# Side-chain swaps in a minibinder against 3,4-dihydroxy-2-butanone 4-phosphate synthase

The target is 3,4-dihydroxy-2-butanone 4-phosphate synthase from Methanothermobacter thermautotrophicus.

Target sequence: MEIVIMIQEALKALRRGEIVLVFDADNRERETDMIVAAEKIKPEHIRIMRNDAGGLICVPVSWENSEKLGIPYMTDIMEEASGRYPVLGKLSPHDIPYDEKSAFSITVNHRKTFTGITDNDRALTIGELAGICRDDRHESFGDLFRSPGHVTLLRAADGHVLRRGGHTEMSIALMEMAGLTGVAVCCEMMDDRTGNSLSTEDAMKYAREHDLIFMSGAELIESYMEFRS

Starting binder sequence: MSEKKKLLYEFGLMLLVNKGVKTEEEVKEMVDEMSDEDFDDFLKFIREKQPEMTLMEIWLEFHKIVREKNR

A model of the two together, with the target as the first chain:
């Protein structure tokens, strides 16, 4: 069986608005994430992620869209404000055991949400964000959204998955290969029994039971290198 | 440098330089020893060795194979 078949099925699934699972054992968190295209988001995706994954529902934003929206890294905001709020300088993540810069940016709600936290409201926020990025209406971001909010944005690094191999960059690489808008939704899969990340074995079982694509970060990176070559 | 070799170099920087295992110059020398055909073979090697080996281990083992082939 040709390995290209697996990636093509994942891209088709993403274009249909289906969740795919991506596991990264090599570098970072040894986690499996649920990933779906933000432009395909529905309230039931939020429900599935909060019930079956249980991690933090985040929205990776491509480097290009992040520049156009003007969203910064949270660490840069904290550093700039540390002159007025010195504790922010003390909270610096200088002791993280791996070299990767935090992808966290700001949190937002769309101004039309009610509380912002419900499945419907988070899907509204995410879908509208993807919409303005897809339609090149980035200048309307500040008029349509408010901060802080209940949807966490992640800023993907320049150079994407080849310069930083986190789930943020992997999500955006999948969007690029699928020809979808550079905005994704991801959520870490947790193990209810242990309070730790769900094992690869159990994540694979979940994928089989729900007819979802499961792939490794290595498969994704390999496919992306071929795509770019 | 070809596009394939540029991709190998960027990947080597992420795997080896960012982790403090090699210098940029060392990774450049490793990639200079590789051909465009080696790029295609590297992608196949990843498939063959995952999940038993990490990507870092795969890179280093592959380079060793390339060096032996070039002797």
């Amino acid at each position: 069986m040709e390995i290209v078949i697996m990636i093509q099925e994942a891209l088709k699934a993403l274009r249909r608005g289906e969740i795919v699972l991506v596991f990264d054992a090599d570098n970072r968190e040894r986690e499996t994430d649920m990933i779906v295209a933000a432009e395909k988001i529905k309230p039931e995706h939020i429900r599935i992620m909060r019930n079956d994954a249980g991690g933090l529902i985040c929205v990776p934003v491509s480097w290009e869209n992040s520049e156009k929206l003007g969203i910064p890294y949270m660490t840069d905001i904290m550093e700039e404000a540390s002159g007025r709020y010195p504790v922010l300088g003390k909270l610096s993540p200088h002791d993280i055991p791996y070299d990767e810069k935090s992808a966290f940016s700001i949190t937002v709600n769309h101004r039309k949400t009610f509380t912002g936290i419900t499945d419907n409201d988070r899907a509204l926020t995410i879908g509208e964000l993807a919409g303005i990025c897809r339609d090149d209406r980035h200048e309307s971001f500040g008029d349509l959204f408010r901060s802080p909010g209940h949807v966490t944005l992640l800023r993907a690094a320049d150079g994407h998955v080849l310069r930083r191999g986190g789930h943020t960059e992997m999500s955006i690489a999948l969007m690029e290969m699928a020809g979808l808008t550079g905005v994704a939704v991801c959520c870490e899969m947790m193990d209810d029994r242990t309070g730790n990340s769900l094992s690869t074995e159990d994540a694979m079982k979940y994928a089989r039971e729900h007819d979802l694509i499961f792939m490794s970060g290595a498969e994704l990176i390999e496919s992306y290198m071929e795509f770019r070559s | 440098m070809s596009e394939k070799k540029k991709l190998l170099y960027e990947f080597g920087l992420m795997l080896l330089v960012n982790k403090g295992v090699k210098t940029e110059e060392e990774v450049k020398e490793m990639v200079d020893e590789m051909s465009d055909e080696d790029f295609d073979d590297f992608l196949k090697f990843i498939r063959e060795k995952q999940p038993e080996m990490t990507l870092m281990e795969i890179w280093l083992e592959f380079h060793k194979i390339v060096r032996e082939k070039n002797r």

All structures, and all judgments of whether a swap strengthens, weakens or preserves binding, are computed rather than measured.

## Step 1: Glu3Asp

Glu3, in binder helix 1, only grazes target Arg228 and Ser229. With Glu3Asp, the binder is predicted to bind much as before. The shorter aspartate has no stable target contact, suggesting that the original one contributes little. The starting design remains the parent sequence.

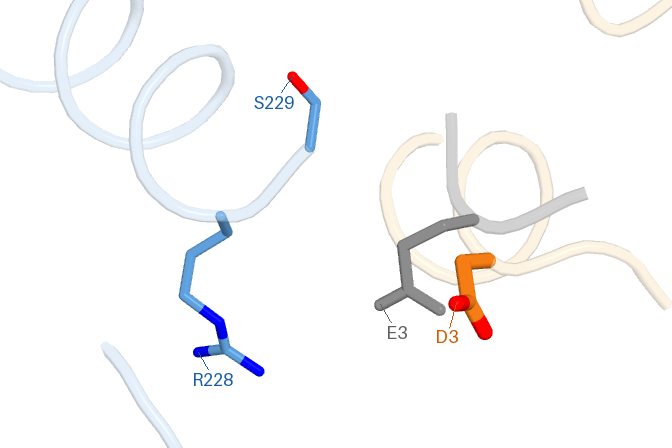
Glu3Asp, with the old side chain in gray, the new one in orange, and target Arg228 and Ser229 in blue. The close-ups each come from a single predicted structure, whose polar contacts are dashed; the discussion ignores those that don't recur across predictions.

## Step 2: Gln50Met

Gln50, in binder helix 3, rests against target Ala218. In the prediction, the Gln50Met variant seems to bind about as strongly as the parent sequence. Methionine reaches target Glu219 as well as Ala218, apparently to little effect, and is not kept.

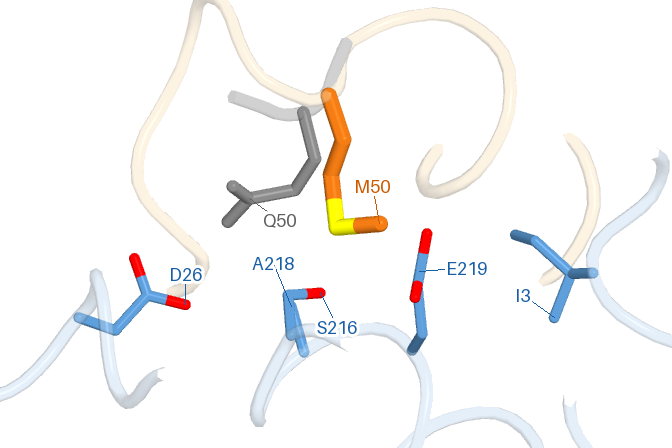
Gln50Met with target Ser216, Ala218 and Glu219.

## Step 3: Gln50Glu and His63Trp

Binder Gln50, which touches target Ala218, changes together with His63, a helix 4 residue without a stable target contact. The pair is predicted to hurt binding slightly and is dropped. The variant cannot be placed reliably on the target, so contacts offer no explanation. Repulsion between the new glutamate and target Glu219 is possible, but either swap could be responsible.

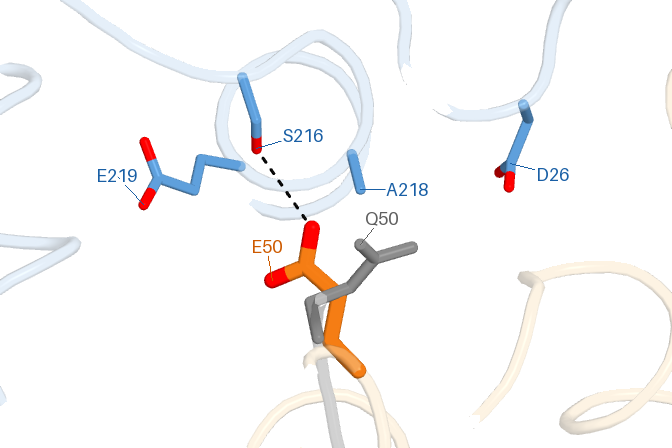
Gln50Glu with target Asp26, Ser216, Ala218 and Glu219.

## Step 4: Phe11Val and Leu43Lys

Phe11, in binder helix 1, lies against target Ile221 and Met225, while Leu43, in helix 3, meets target Glu222 and Met225. Computed binding after both swaps is on par with that of the parent sequence, which is retained. Val11 touches target Leu162 and Met225. Lys43 keeps the leucine's contacts and adds a salt bridge to target Glu226. The swaps may each be neutral or may offset one another.

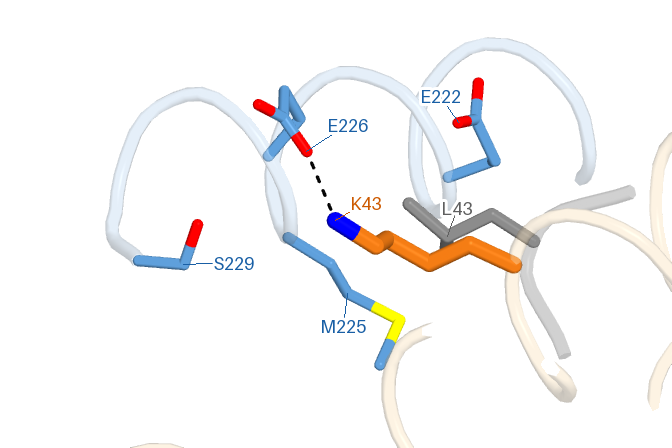
Leu43Lys with target Glu222, Met225 and Glu226.

## Step 5: Phe11Leu

Leucine replaces binder Phe11, whose ring contacts Ile221 and Met225 on a target helix. The predicted result is a large improvement, and the variant becomes the parent sequence.

Leu11 retains only target Met225, but binder Ile46 now meets target Glu222 and binder Leu55 meets target Ile221. A smaller hydrophobic side chain plausibly lets the other binder helices settle against the target. Size alone may not suffice, since valine brings no gain when paired with Leu43Lys.

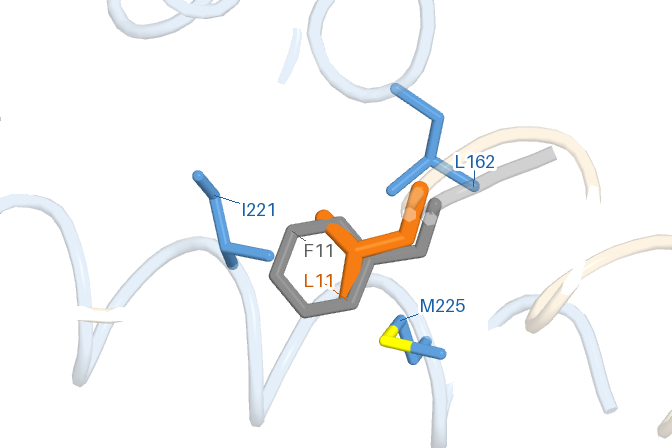
Phe11Leu with target Leu162, Ile221 and Met225.

## Step 6: Gln50Met and Pro51Lys

In the current parent sequence, Gln50 hydrogen-bonds to target Ser216 and touches target Ala218, while its helix 3 neighbor Pro51 has no lasting target contact. Predicted binding improves, and both swaps are carried forward.

Met50 lies across target Ile3, Ala218 and Glu219, whereas Lys51 has no regular partner. Broader packing may help, as may removing a helical proline, which lacks a backbone hydrogen-bond donor. This step does not separate the two.

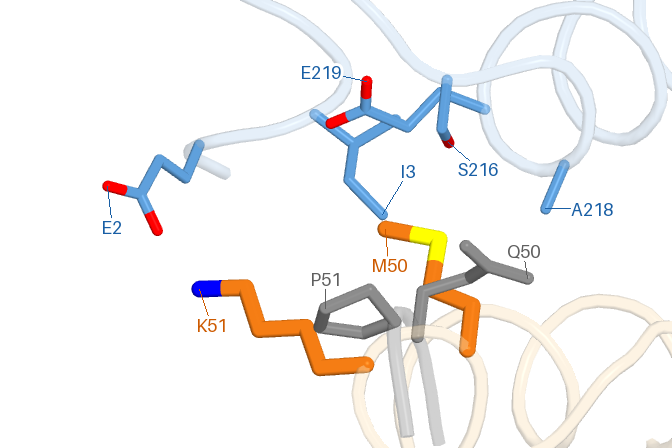
Gln50Met and Pro51Lys with target Glu2, Ile3, Ala218 and Glu219.

## Step 7: Met14Asn

Met14, in binder helix 1, lies along the target loop from Leu162 to Gly165. With Met14Asn, the modelled binder may well bind slightly more avidly, and the swap is kept. Asn14 still touches target Leu162, Arg163 and Arg164 and adds a hydrogen bond to the Leu162 backbone. A small amide suits exposed loop backbone, which may explain the modest gain.

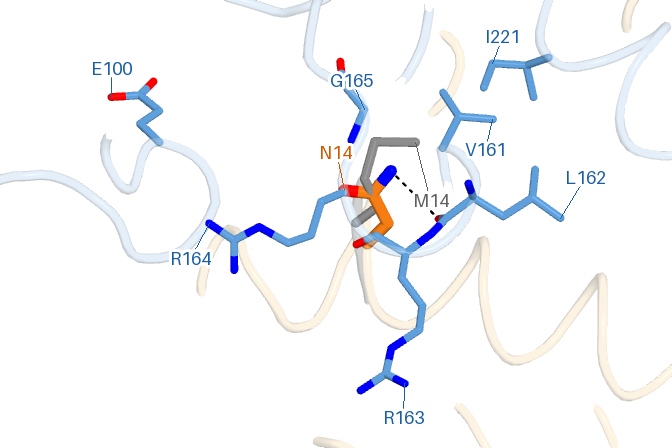
Met14Asn with target Leu162, Arg163, Arg164 and Gly165.

## Step 8: Asn18Tyr

Asn18, in a binder loop, touches target Tyr98 and Asp99 and hydrogen-bonds to the backbone of target Arg163. The Asn18Tyr variant is predicted to bind less strongly than the parent sequence and is discarded. Tyr18 hydrogen-bonds instead to target Asp99 and to the backbone of target Glu100 and Lys101. These bonds apparently do not replace the bridge that the compact asparagine makes between the target loops.

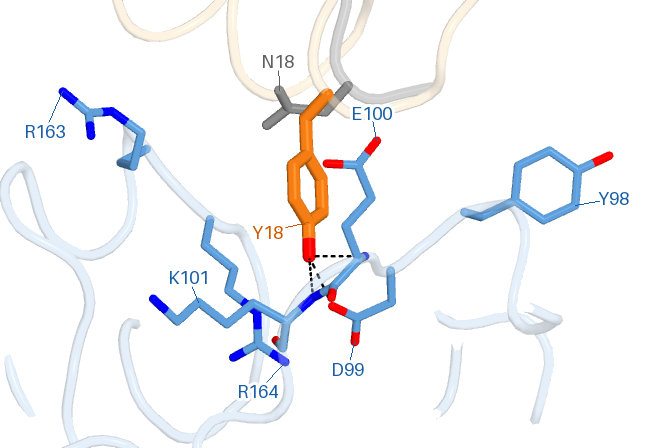
Asn18Tyr with target Tyr98, Asp99, Glu100, Lys101 and Arg163.

## Step 9: Glu3Asp and Phe42Tyr

Binder Glu3 brushes target Arg228, and Phe42, in helix 3, sits against target Met225. The pair is expected to hurt binding and is not kept. Asp3 has no stable contact, and Tyr42 still meets Met225. Because Glu3Asp alone is neutral in step 1, a hydroxyl poorly accommodated near the methionine is a plausible cause, although the parent sequence has since changed.

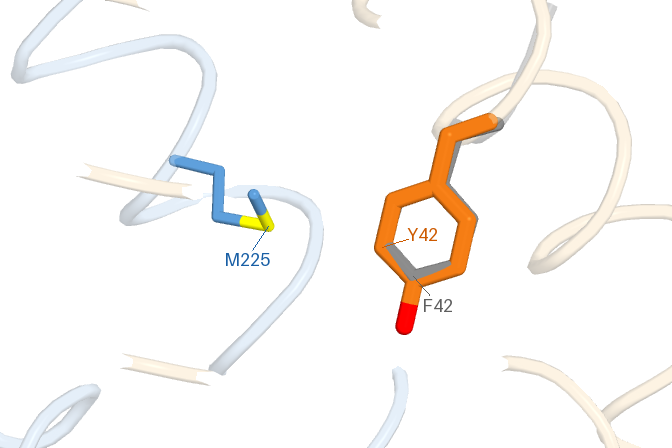
Phe42Tyr with target Met225.

## Step 10: Asn14Asp and Thr54Val

Binder Asn14 hydrogen-bonds to the backbone of target Leu162, while Thr54, in a binder loop, skims target Ala25. Computed binding after these swaps is far worse than that of the parent sequence, and both are rejected.

No reliable bound arrangement emerges, so the cause is uncertain. A charged aspartate cannot donate a side-chain hydrogen bond as asparagine does, and valine removes a hydroxyl that might support the binder loop.

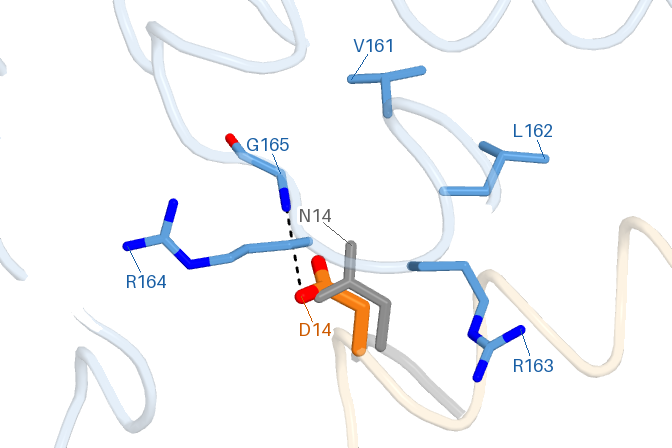
Asn14Asp with target Leu162, Arg163 and Arg164.

## Step 11: Asn14Met and Met50Gln

Two binder positions return to their starting residues: Asn14, on the target's Leu162 loop, and Met50, against target Ile3, Ala218 and Glu219. The prediction is a probable wash, and the parent sequence stands.

Met14 covers the loop without the hydrogen bond, while Gln50 bonds to target Ser216. Neither Asn14 nor Met50 therefore appears essential. The variant differs from the step 5 design only by Pro51Lys, indirectly suggesting that this swap contributes in step 6.

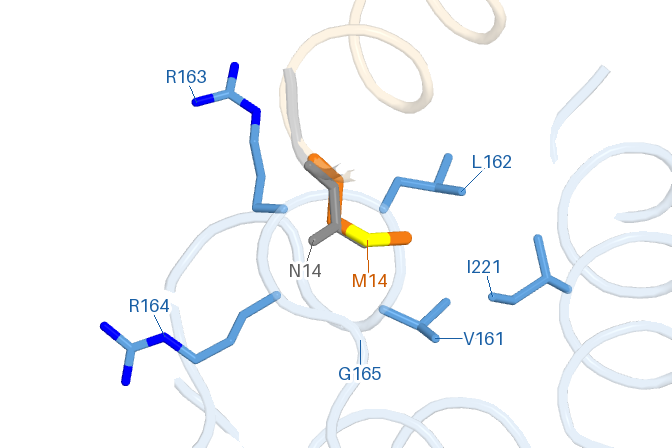
Asn14Met with target Leu162, Arg163, Arg164 and Gly165.

## Step 12: Glu10Ile and Leu11Phe

In binder helix 1, Glu10 touches target Arg163, and Leu11 now touches target Ile221 and Met225. Predicted binding worsens, and neither swap is kept. Ile10 adds contacts with target His160 and Leu162, and Phe11 also reaches Leu162, but binder Arg47 loses its salt bridge to target Glu226. The result fits the preference for leucine in step 5, though Ile10 may share the cost.

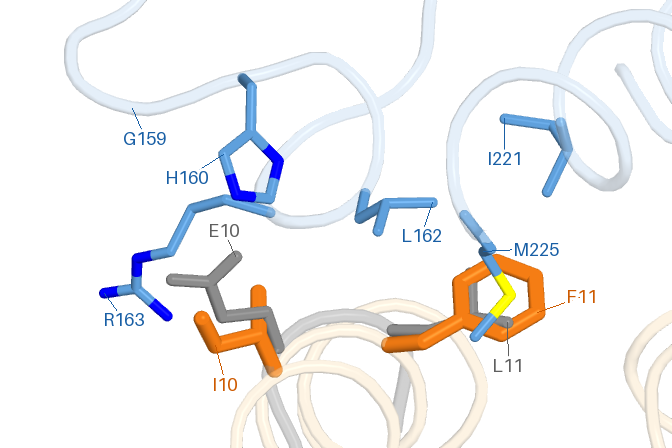
Glu10Ile and Leu11Phe with target His160, Leu162, Arg163, Ile221 and Met225.

## Step 13: Phe39Tyr and Trp59Val

Phe39, in binder helix 3, contacts target Met225 and Ser229, while Trp59, in helix 4, has no persistent target contact. With both swaps, the binder is expected to bind less avidly, so the parent sequence stays.

Tyr39 keeps its packing and hydrogen-bonds to the target Met225 backbone, but binder Arg47 loses target Ile3 and Glu226. Removing the bulky tryptophan may disturb the binder's own packing, although that swap is not tested alone.

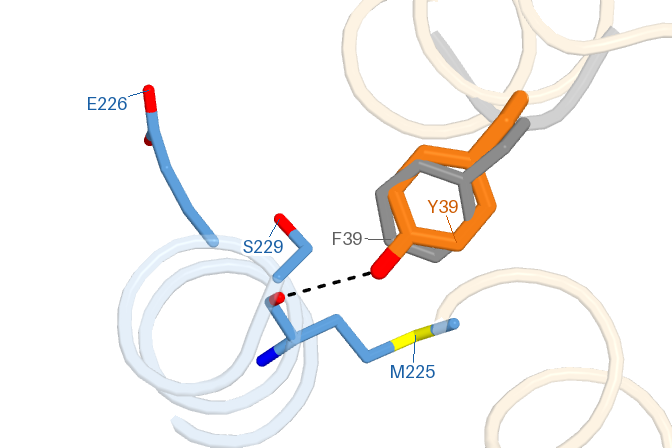
Phe39Tyr with target Met225, Glu226 and Ser229.

## Step 14: Met50Asn

Binder Met50 spans target Ile3, Ala218 and Glu219. The modelled Met50Asn variant seems to bind about as strongly as the parent sequence and is not adopted. Asn50 touches only Ala218, suggesting that methionine's wider reach is dispensable. New contacts from binder residues 14, 18 and 19 to the target loops may also compensate.

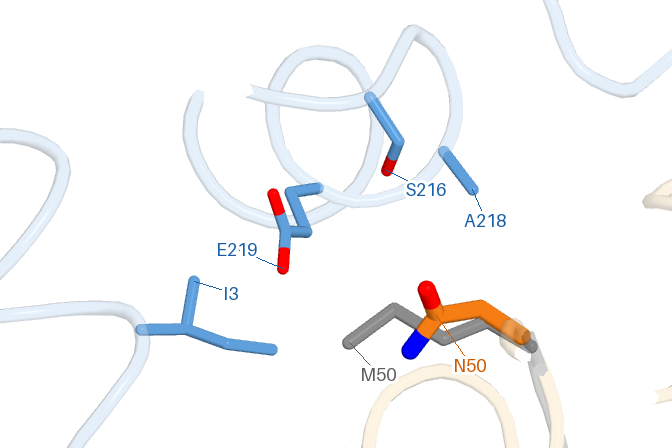
Met50Asn with target Ile3, Ala218 and Glu219.

## Step 15: Lys4Asn and Met50His

Lys4, in binder helix 1, rests on target Ser229, and Met50 on target Ile3, Ala218 and Glu219. The pair is predicted to be binding-neutral and is not carried forward. Asn4 scarcely reaches Ser229, while His50 keeps Ala218 and Glu219. Both positions appear tolerant of substitution.

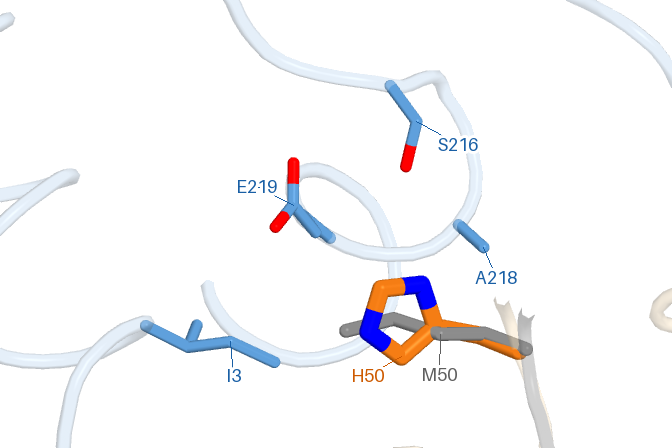
Met50His with target Ile3, Ala218 and Glu219.

## Step 16: Lys4Gln and Asn14Tyr

Binder Lys4 touches target Ser229, and Asn14 hydrogen-bonds to the target Leu162 backbone. Computed binding after these swaps is worse than that of the parent sequence, and both are dropped.

Gln4 only grazes Ser229. Tyr14 bonds to target Asp24 and touches target Arg164 and Gly165, giving up Leu162 and Arg163. Since flexible methionine is tolerated without the backbone bond, the rigid ring is a likelier problem than the lost bond, though Gln4 may contribute.

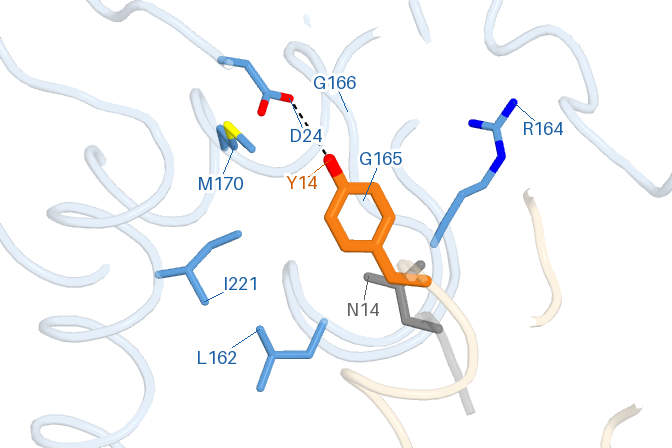
Asn14Tyr with target Asp24, Leu162, Arg164 and Gly165.

## Step 17: Glu10Asp and Phe39Tyr

Binder Glu10 meets target Arg163, and Phe39 meets target Met225 and Ser229. The predicted effect is a probable wash, leaving the parent sequence unchanged.

Asp10 hydrogen-bonds to target His160 and Tyr39 to the target Met225 backbone, while binder Lys4 and Leu7 lose target Ser229, so gains and losses may cancel. Tolerance of Tyr39 here points toward Trp59Val as the liability in step 13, without proving it.

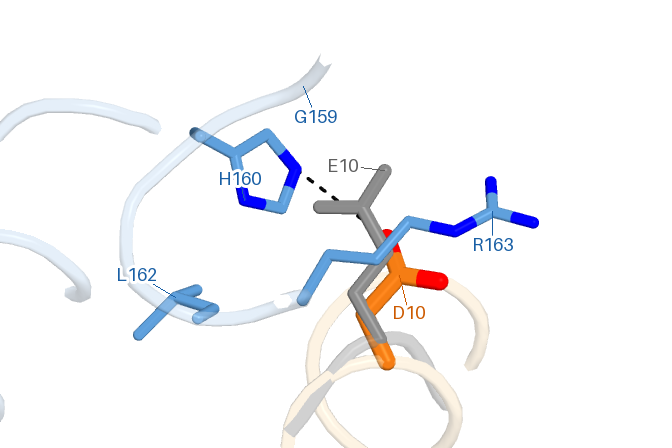
Glu10Asp with target His160, Leu162 and Arg163.

## The design with Phe11Leu, Met14Asn, Gln50Met and Pro51Lys

The best design overall is the one from step 7. It is predicted to bind far better than the starting design, and its interface is modelled with moderate confidence.

Final binder sequence: MSEKKKLLYELGLNLLVNKGVKTEEEVKEMVDEMSDEDFDDFLKFIREKMKEMTLMEIWLEFHKIVREKNR

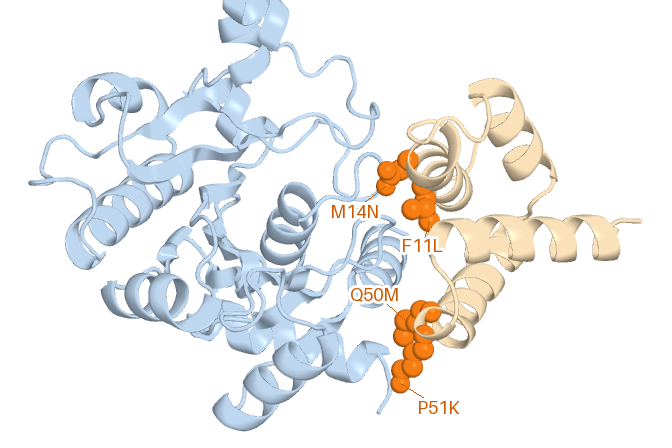
The final complex, with the target in pale blue, the binder in pale orange, and binder Leu11, Asn14, Met50 and Lys51 as orange spheres.

## What this target wants from a binder

The predictions favor a hydrophobic surface around target Ile221 and Met225, supplied by binder Leu7, Leu11, Phe39, Phe42, Leu43 and Leu55. The clearest preference is for leucine over phenylalanine at position 11. Beside this patch, binder Arg47 provides a positive charge for target Glu222 and Glu226.

At the target loops, the predictions favor small, neutral amides. Binder Asn14 bonds to the target Leu162 backbone, with only a slight edge over methionine, and binder Asn18 links target Arg163 to Tyr98 and Asp99. Binder Lys19 also pairs with Asp99. Binder position 50 accepts methionine, glutamine, asparagine or histidine, while lysine in place of Pro51 may help indirectly.

The predictions disfavor tyrosine at binder position 18. Evidence from paired swaps also cautions against aspartate or tyrosine at 14, tyrosine at 42, and valine at 54 or 59. Added hydrogen bonds and salt bridges often bring no predicted gain, so each is best weighed against the contacts it displaces.